Side-chain substitutions in a minibinder against an Omnitrophota cytoplasmic protein

The target is a cytoplasmic protein, or possibly one domain of it, from unclassified Candidatus Omnitrophota.

Target sequence: MVIGTLQLELRFHKPRSLKEKRVLLKSLTARIRKQFNVSIAELDGMDVWQRSRVAIAAVGRGRSSVNRNLDYVLDFIHEERQIEITKQQMELL

Starting binder: NKKKDTLEFIKELGEGMAKEFKDDPDVEKDFKKFKKNLKEGFKDVKKDKPSKEMKEFIKEMEKLLDKIEKEMKEIKKQ

A model of the two together, with the target as the first chain:
């Protein structure tokens, strides 16, 4: 059994309000939950519209499969043109 | 210590999920699935005579997961 953690800092380029950022981030997290077997939540930045800190966790049988699944989540986020990953930290336990 | 860092990460994640739960009930479903997967993995680890450090990690993680789930259930009752 392997536990993978992925901590991200995100920058948002299009939102012009906190409401617009929250809509964008909620849409992203909902799509991630549907496509990947991961847990995800915003940890910081809930009151600012330009950035967010997000936590993602995955559980699997092997290090390679957990790492690959978290990499797929990263690729999915990278496809979002409105969102830039400014920091990422992945750990496998 | 990676185990301590992982416990703190899951604590923050669970607190974040509990905050989102008010606006999105599917968050609880996703957390229950995560908890189930962790408990199944821990069940297998327990069969192989885990170290003292691993036993402590499993105990703290299971306590933490139960606390997070209870928090969501209390919000649901409100």
């Amino acid at each position: 059994m392997v536990i993978g953690t992925l901590q991200l800092e995100l920058r948002f380029h299009k939102p012009r309000s906190l409401k617009e950022k929250r809509v964008l981030l909620k849409s992203l997290t909902a799509r991630i939950r549907k496509q990947f077997n991961v847990s995800i939540a915003e940890l910081d930045g809930m009151d600012v519209w330009q950035r967010s800190r997000v936590a993602i966790a995955a559980v699997g049988r092997g290090r390679s499969s957990v790492n690959r699944n978290l990499d797929y989540v990263l690729d999915f986020i990278h496809e979002e043109r409105q969102i830039e990953i400014t920091k990422q930290q992945m750990e496998l336990l | 210590n990676k185990k301590k860092d992982t416990l703190e990460f899951i604590k923050e994640l669970g607190e974040g999920m509990a905050k989102e739960f008010k606006d999105d009930p599917d968050v609880e479903k996703d957390f229950k699935k995560f908890k189930k997967n962790l408990k199944e993995g821990f069940k297998d680890v327990k069969k192989d005579k885990p170290s003292k450090e691993m036993k402590e990690f499993i105990k703290e993680m299971e306590k933490l997961l139960d606390k997070i789930e209870k928090e969501m259930k209390e919000i649901k009752k409100q």

The structures and all effects on binding described here are computed, not measured.

1. Aspartate in place of Gly41, in the binder's second helix, underperforms the starting design by a wide margin in silico. Glycine only grazes the target's Met1, whereas aspartate presses against it, and the binder's Asp44 gains a salt bridge to target Arg61. A carboxylate may be costly beside that nonpolar side chain. Glycine stays.

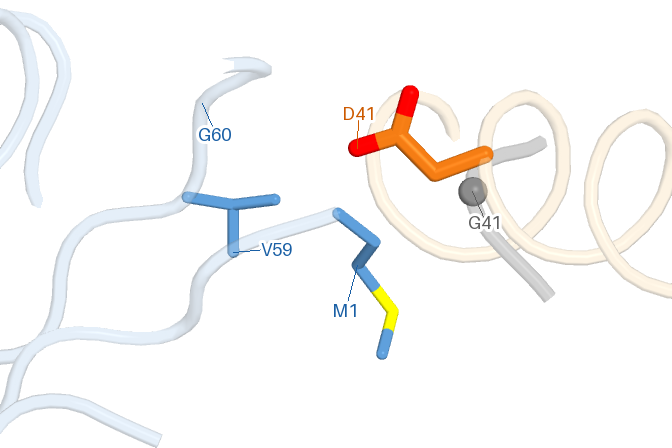
Aspartate replacing Gly41 near target Met1, Val59 and Gly60, with the old side chain gray, the new one orange and target residues blue. Throughout, dashed lines are the polar contacts of just the one model drawn; only those that persist from model to model count as bonds in the text.

2. With asparagine in place of Lys2 and lysine in place of Glu20, both in the first helix, the variant greatly underperforms in silico and is dropped. Position 2 keeps its contact with target Leu93 but loses a hydrogen bond to the Leu92 backbone. Position 20 gives up the target's Ala41, a hydrogen bond to its Glu42 backbone and a salt bridge to its Arg33. Reversing the charge near an arginine is a plausible cause, though either substitution could contribute.

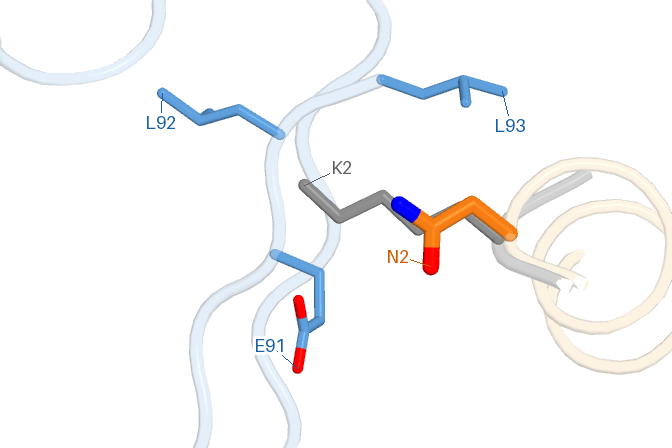
Asparagine replacing Lys2, with target Glu91, Leu92 and Leu93.

3. Tyrosine in place of Phe34, in the second helix, also underperforms heavily in silico and is discarded. Phenylalanine lies against Ser39, Ala57 and Val59 on the target's strands. The variant cannot be placed reliably, so one can only infer that this site has little tolerance for an added hydroxyl.

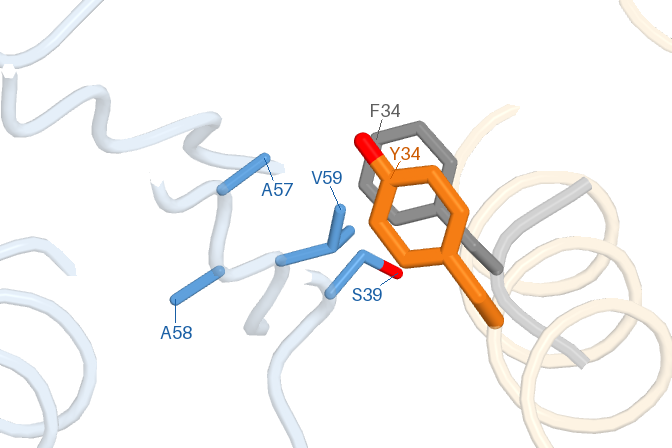
Tyrosine replacing Phe34, with target Ser39, Ala57, Ala58 and Val59.

4. Alanine in place of Gly16, in the first helix, makes no appreciable difference in silico. Glycine brushes target Ala41 and Glu42, and the new methyl group adds only a glancing contact with Leu43. Meanwhile the binder's Phe9 and Glu20 slip off target Leu6 and Ala41, respectively. Glycine is retained.

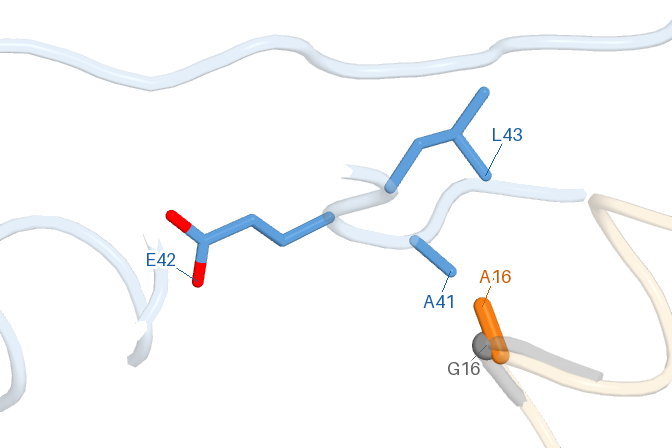
Alanine replacing Gly16, with target Ala41, Glu42 and Leu43.

5. Glutamate in place of Asp23, together with threonine in place of Phe34, underperforms badly in silico, and neither is kept. Either acid at position 23 only skims target Lys26. Threonine hydrogen-bonds to target Ser39 but abandons the ring's contacts with Ala57 and Val59, which makes lost nonpolar coverage the likelier explanation.

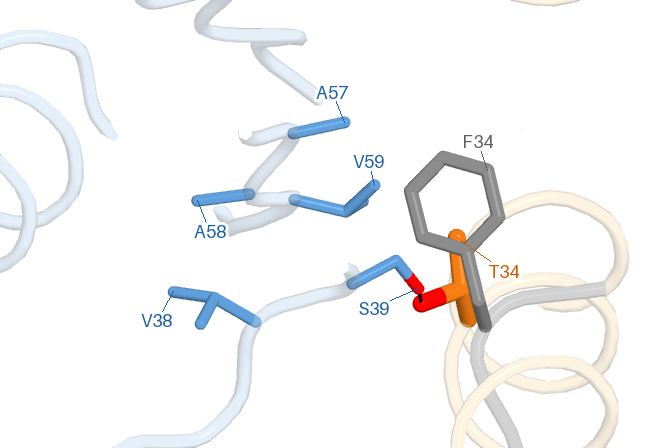
Threonine replacing Phe34, with target Val38, Ser39, Ala57, Ala58 and Val59.

6. Valine in place of Leu38, in the second helix, runs level with the starting design in silico. The shorter side chain still meets target Val59 but no longer reaches Ile3, while the binder's Phe34 picks up target Ala58. Modest trimming seems tolerable here, but leucine remains.

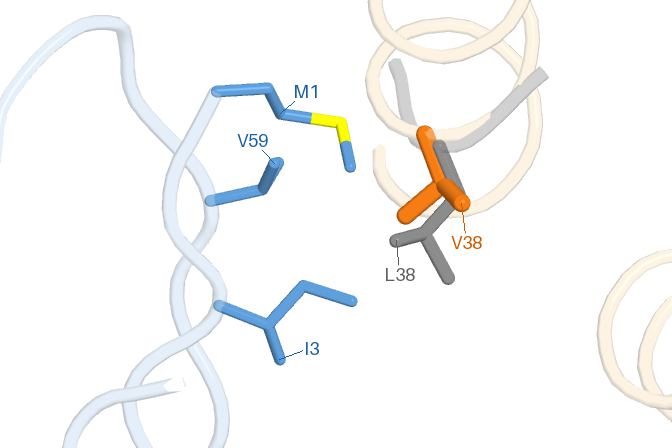
Valine replacing Leu38, with target Met1, Ile3 and Val59.

7. Lysine in place of Glu12, in the first helix, leaves performance in silico essentially unchanged and is not adopted. Both residues rest on target Leu43, suggesting that the contact depends on their methylene groups more than their charge.

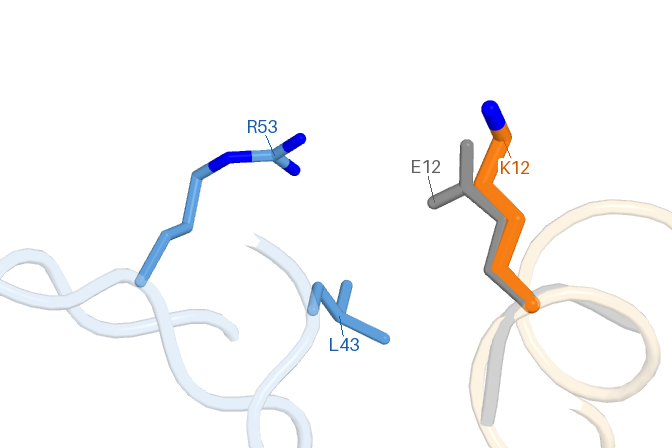
Lysine replacing Glu12, with target Leu43 and Arg53.

8. A variant with phenylalanine in place of Leu13 and alanine in place of Leu38 underperforms sharply in silico and is set aside. In the first helix, Leu13 covers target Ser39, Ile40, Ala41 and Ala55, and the ring adds Ala57. Alanine, however, loses target Ile3 and scarcely reaches Val59, and the binder's Phe9 loses target Leu6 and Ile56. Crowding at one position, a gap at the other, or both may be responsible.

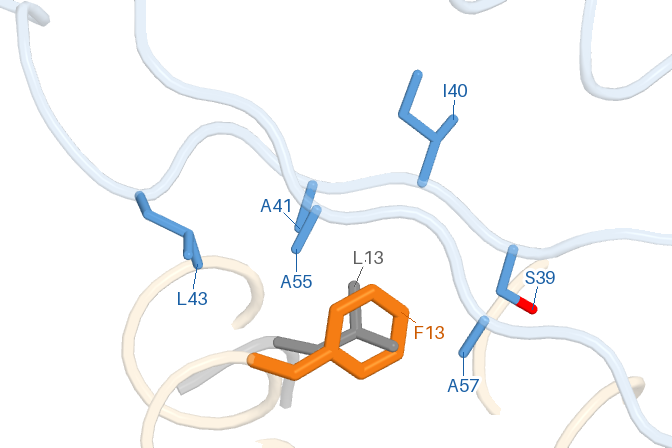
Phenylalanine replacing Leu13, with target Ser39, Ile40, Ala41, Leu43, Ala55 and Ala57.

9. Histidine in place of Phe9, with lysine in place of Leu38, severely underperforms in silico, and both are rejected. Phe9, in the first helix, spans target Thr5, Leu6, Gln7, Ala55 and Ile56, while Leu38 covers Ile3 and Val59. The variant yields no dependable binding geometry, perhaps because two hydrophobic anchors become polar at once.

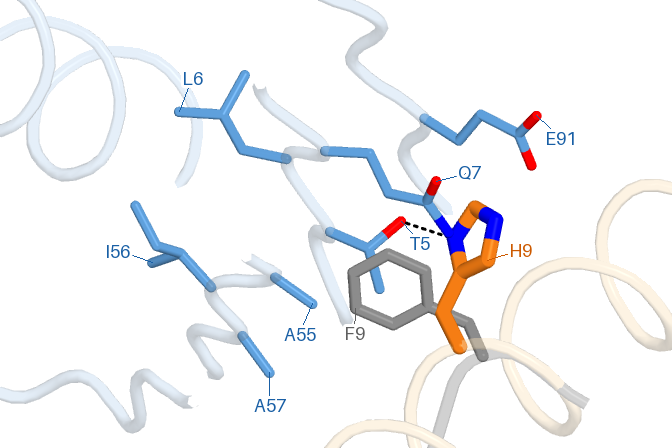
Histidine replacing Phe9, with target Thr5, Leu6, Gln7, Ala55, Ile56, Ala57 and Glu91.

10. Asparagine in place of Asp30, in the second helix, outperforms the starting design in silico and gives the best design so far. The residue still leans on target Arg33, but trades its salt bridge there for hydrogen bonds to Ser39 and the Val38 backbone. The binder's Asp24 also loses its bridge to that arginine. An amide can donate hydrogen bonds where a carboxylate cannot, which probably suits this edge of the target's sheet.

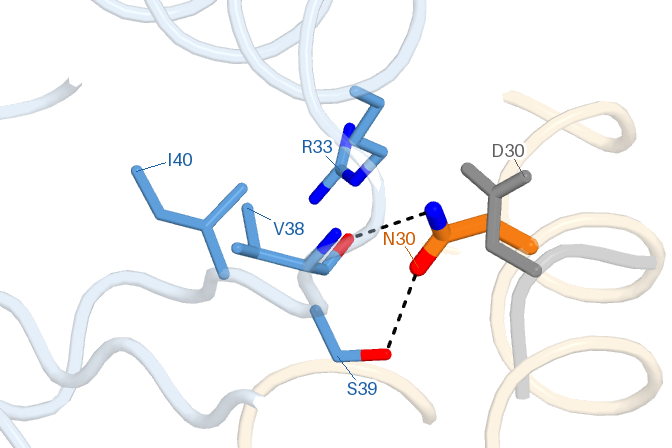
Asparagine replacing Asp30, with target Arg33, Val38, Ser39 and Ile40.

11. Methionine in place of Lys3, in the first helix, matches the best design so far in silico and is not taken up. Both side chains lie against target Leu93. The binder's Asp24 recovers its bridge to target Arg33, and its Asn37 takes over target Val59 from Phe34, with no evident net benefit.

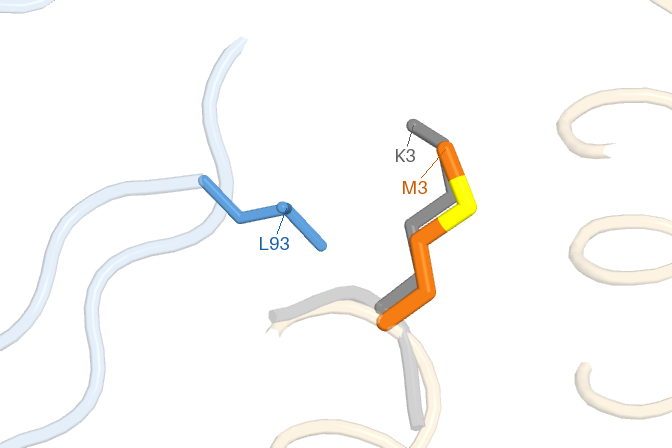
Methionine replacing Lys3, with target Leu93.

12. Glutamine in place of Lys3 is likewise neutral in silico, so lysine stays. The contact with target Leu93 persists, apparently served equally well by a charged, polar or nonpolar chain.

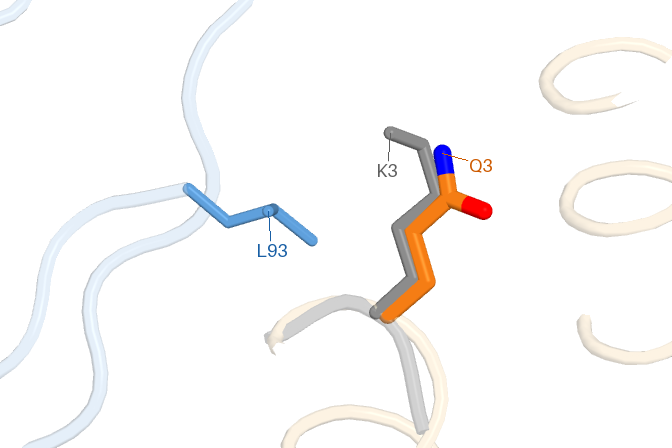
Glutamine replacing Lys3, with target Leu93.

13. Phenylalanine in place of Lys2 underperforms the best design so far in silico and is dropped. The ring meets target Glu91 and Leu93, but the hydrogen bond to the Leu92 backbone disappears, as it does with asparagine. That bond may be worth more than the added contact.

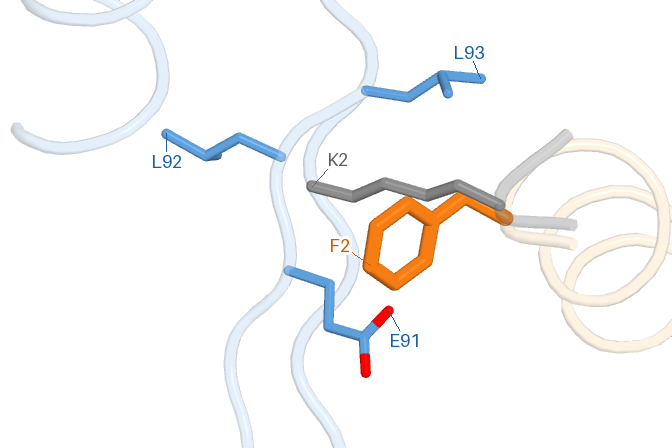
Phenylalanine replacing Lys2, with target Glu91, Leu92 and Leu93.

14. Leucine in place of Phe21, combined with aspartate in place of Val45, outperforms the best design so far in silico, and both are carried forward. Position 21, in the first helix, has no persistent target contact before or after, and position 45, in the second, stays at the fringe of target Met1. Elsewhere the binder's Met17, Asp23 and Asp24 gain contacts with target Ala41, Lys26 and Arg33, respectively. The effect may be an indirect reseating of the helices, and neither substitution can be credited alone.

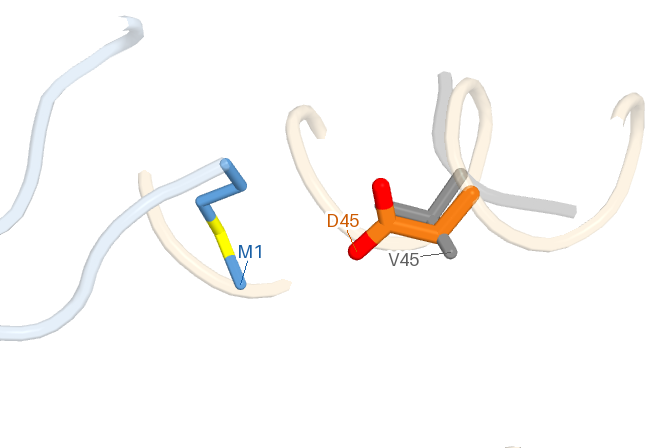
Aspartate replacing Val45, with target Met1.

15. With leucine in place of Asp23 and tyrosine in place of Phe34, the variant underperforms the best design so far by a large margin in silico and is discarded. Position 23 exchanges a salt bridge to target Lys26 for a backbone hydrogen bond. Tyrosine keeps the ring's contacts and adds target Ala58, but the binder's Met17 and Asn37 lose target Ser39 and Val59, respectively. Its poor showing alone in variant 3 makes tyrosine a likely contributor.

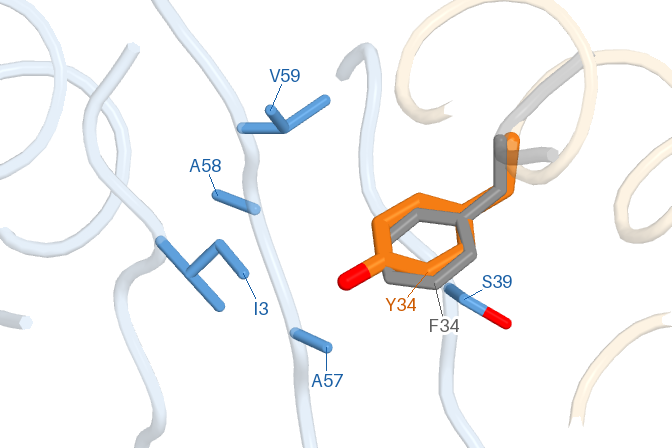
Tyrosine replacing Phe34, with target Ile3, Ser39, Ala57, Ala58 and Val59.

16. Tyrosine in place of Leu13, alongside tryptophan in place of Leu38, strongly underperforms in silico, and both leucines remain. Tyrosine hydrogen-bonds to target Ser39 but loses Ile40, and tryptophan keeps Ile3 and Val59 but loses Met1. Although the binder's Glu12 gains a salt bridge to target Arg53, its Lys3, Thr6 and Phe9 all shed contacts. The bulky rings may push the first helix out of position.

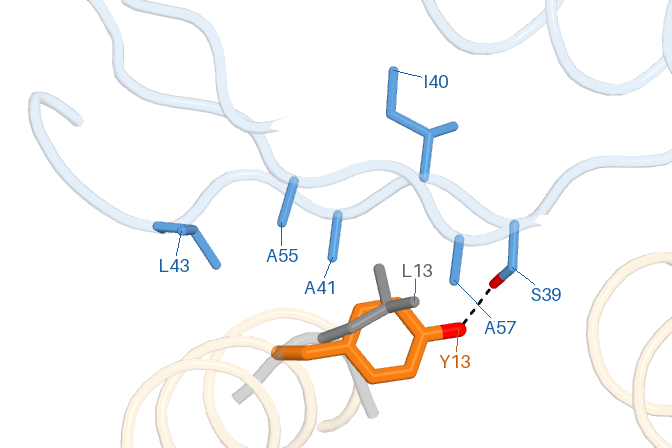
Tyrosine replacing Leu13, with target Ser39, Ile40, Ala41, Leu43, Ala55 and Ala57.

17. Tyrosine in place of Glu12 ties with the best design so far in silico and is not retained. Contact with target Leu43 becomes marginal, while the binder's Lys19 forms a salt bridge to target Asp44. Position 12 again appears permissive.

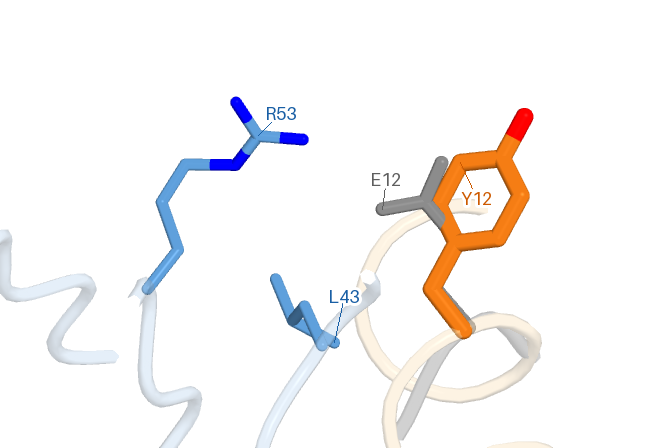
Tyrosine replacing Glu12, with target Leu43 and Arg53.

18. The pairing of tyrosine in place of Glu20 with histidine in place of Lys33 underperforms in silico and is dropped. Binder position 33, in the second helix, hardly reaches target Asn37 with either residue. Tyrosine contacts and hydrogen-bonds to target Glu42 but gives up Ala41 and the Arg33 salt bridge. As in variant 2, losing that bridge is a plausible but unisolated cause.

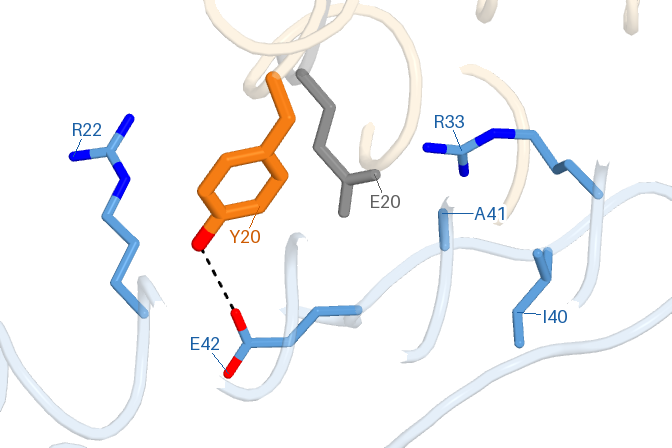
Tyrosine replacing Glu20, with target Arg22, Arg33, Ile40, Ala41 and Glu42.

The best design overall is variant 14, carrying Leu21, Asn30 and Asp45. It far outperforms the starting design in silico, and its interface is predicted with confidence.

Final binder: NKKKDTLEFIKELGEGMAKELKDDPDVEKNFKKFKKNLKEGFKDDKKDKPSKEMKEFIKEMEKLLDKIEKEMKEIKKQ

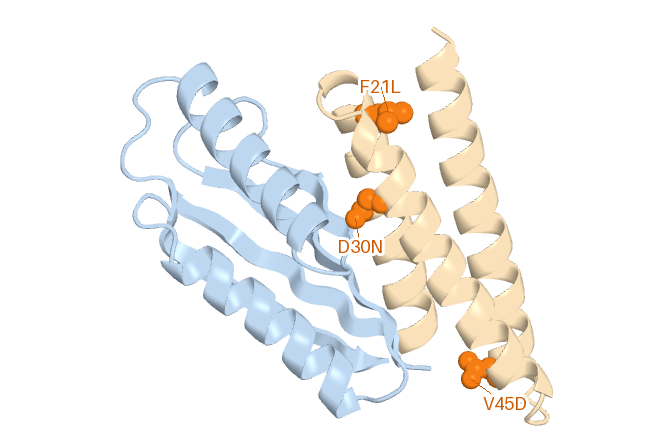
The final complex, with the target pale blue, the binder pale orange and the side chains that differ from the start as orange spheres.

Against this target, the predictions favor a closely fitted hydrophobic face on the exposed strands. The binder's Phe9 covers the target around Leu6 and Ile56, its Leu13 the stretch from Ser39 to Ala41, its Phe34 the patch at Ala57 and Val59, and its Leu38 the target's Met1, Ile3 and Val59. Position 34 appears to need an unmodified phenyl ring, while position 38 accepts leucine or valine. Variants with aromatics at 13, histidine at 9, or alanine, lysine or tryptophan at 38 fare poorly, although all are paired substitutions.

Around this core, the predictions favor an amide at binder position 30 to bond with target Val38 and Ser39, an acid at 20 facing target Arg33, and lysine at 2 for the bond to the target's Leu92 backbone. Leu21 and Asp45 are favored as a pair, and positions 3 and 12 are forgiving. The changes to avoid are aspartate at 41, tyrosine at 34, and added bulk that displaces neighboring contacts.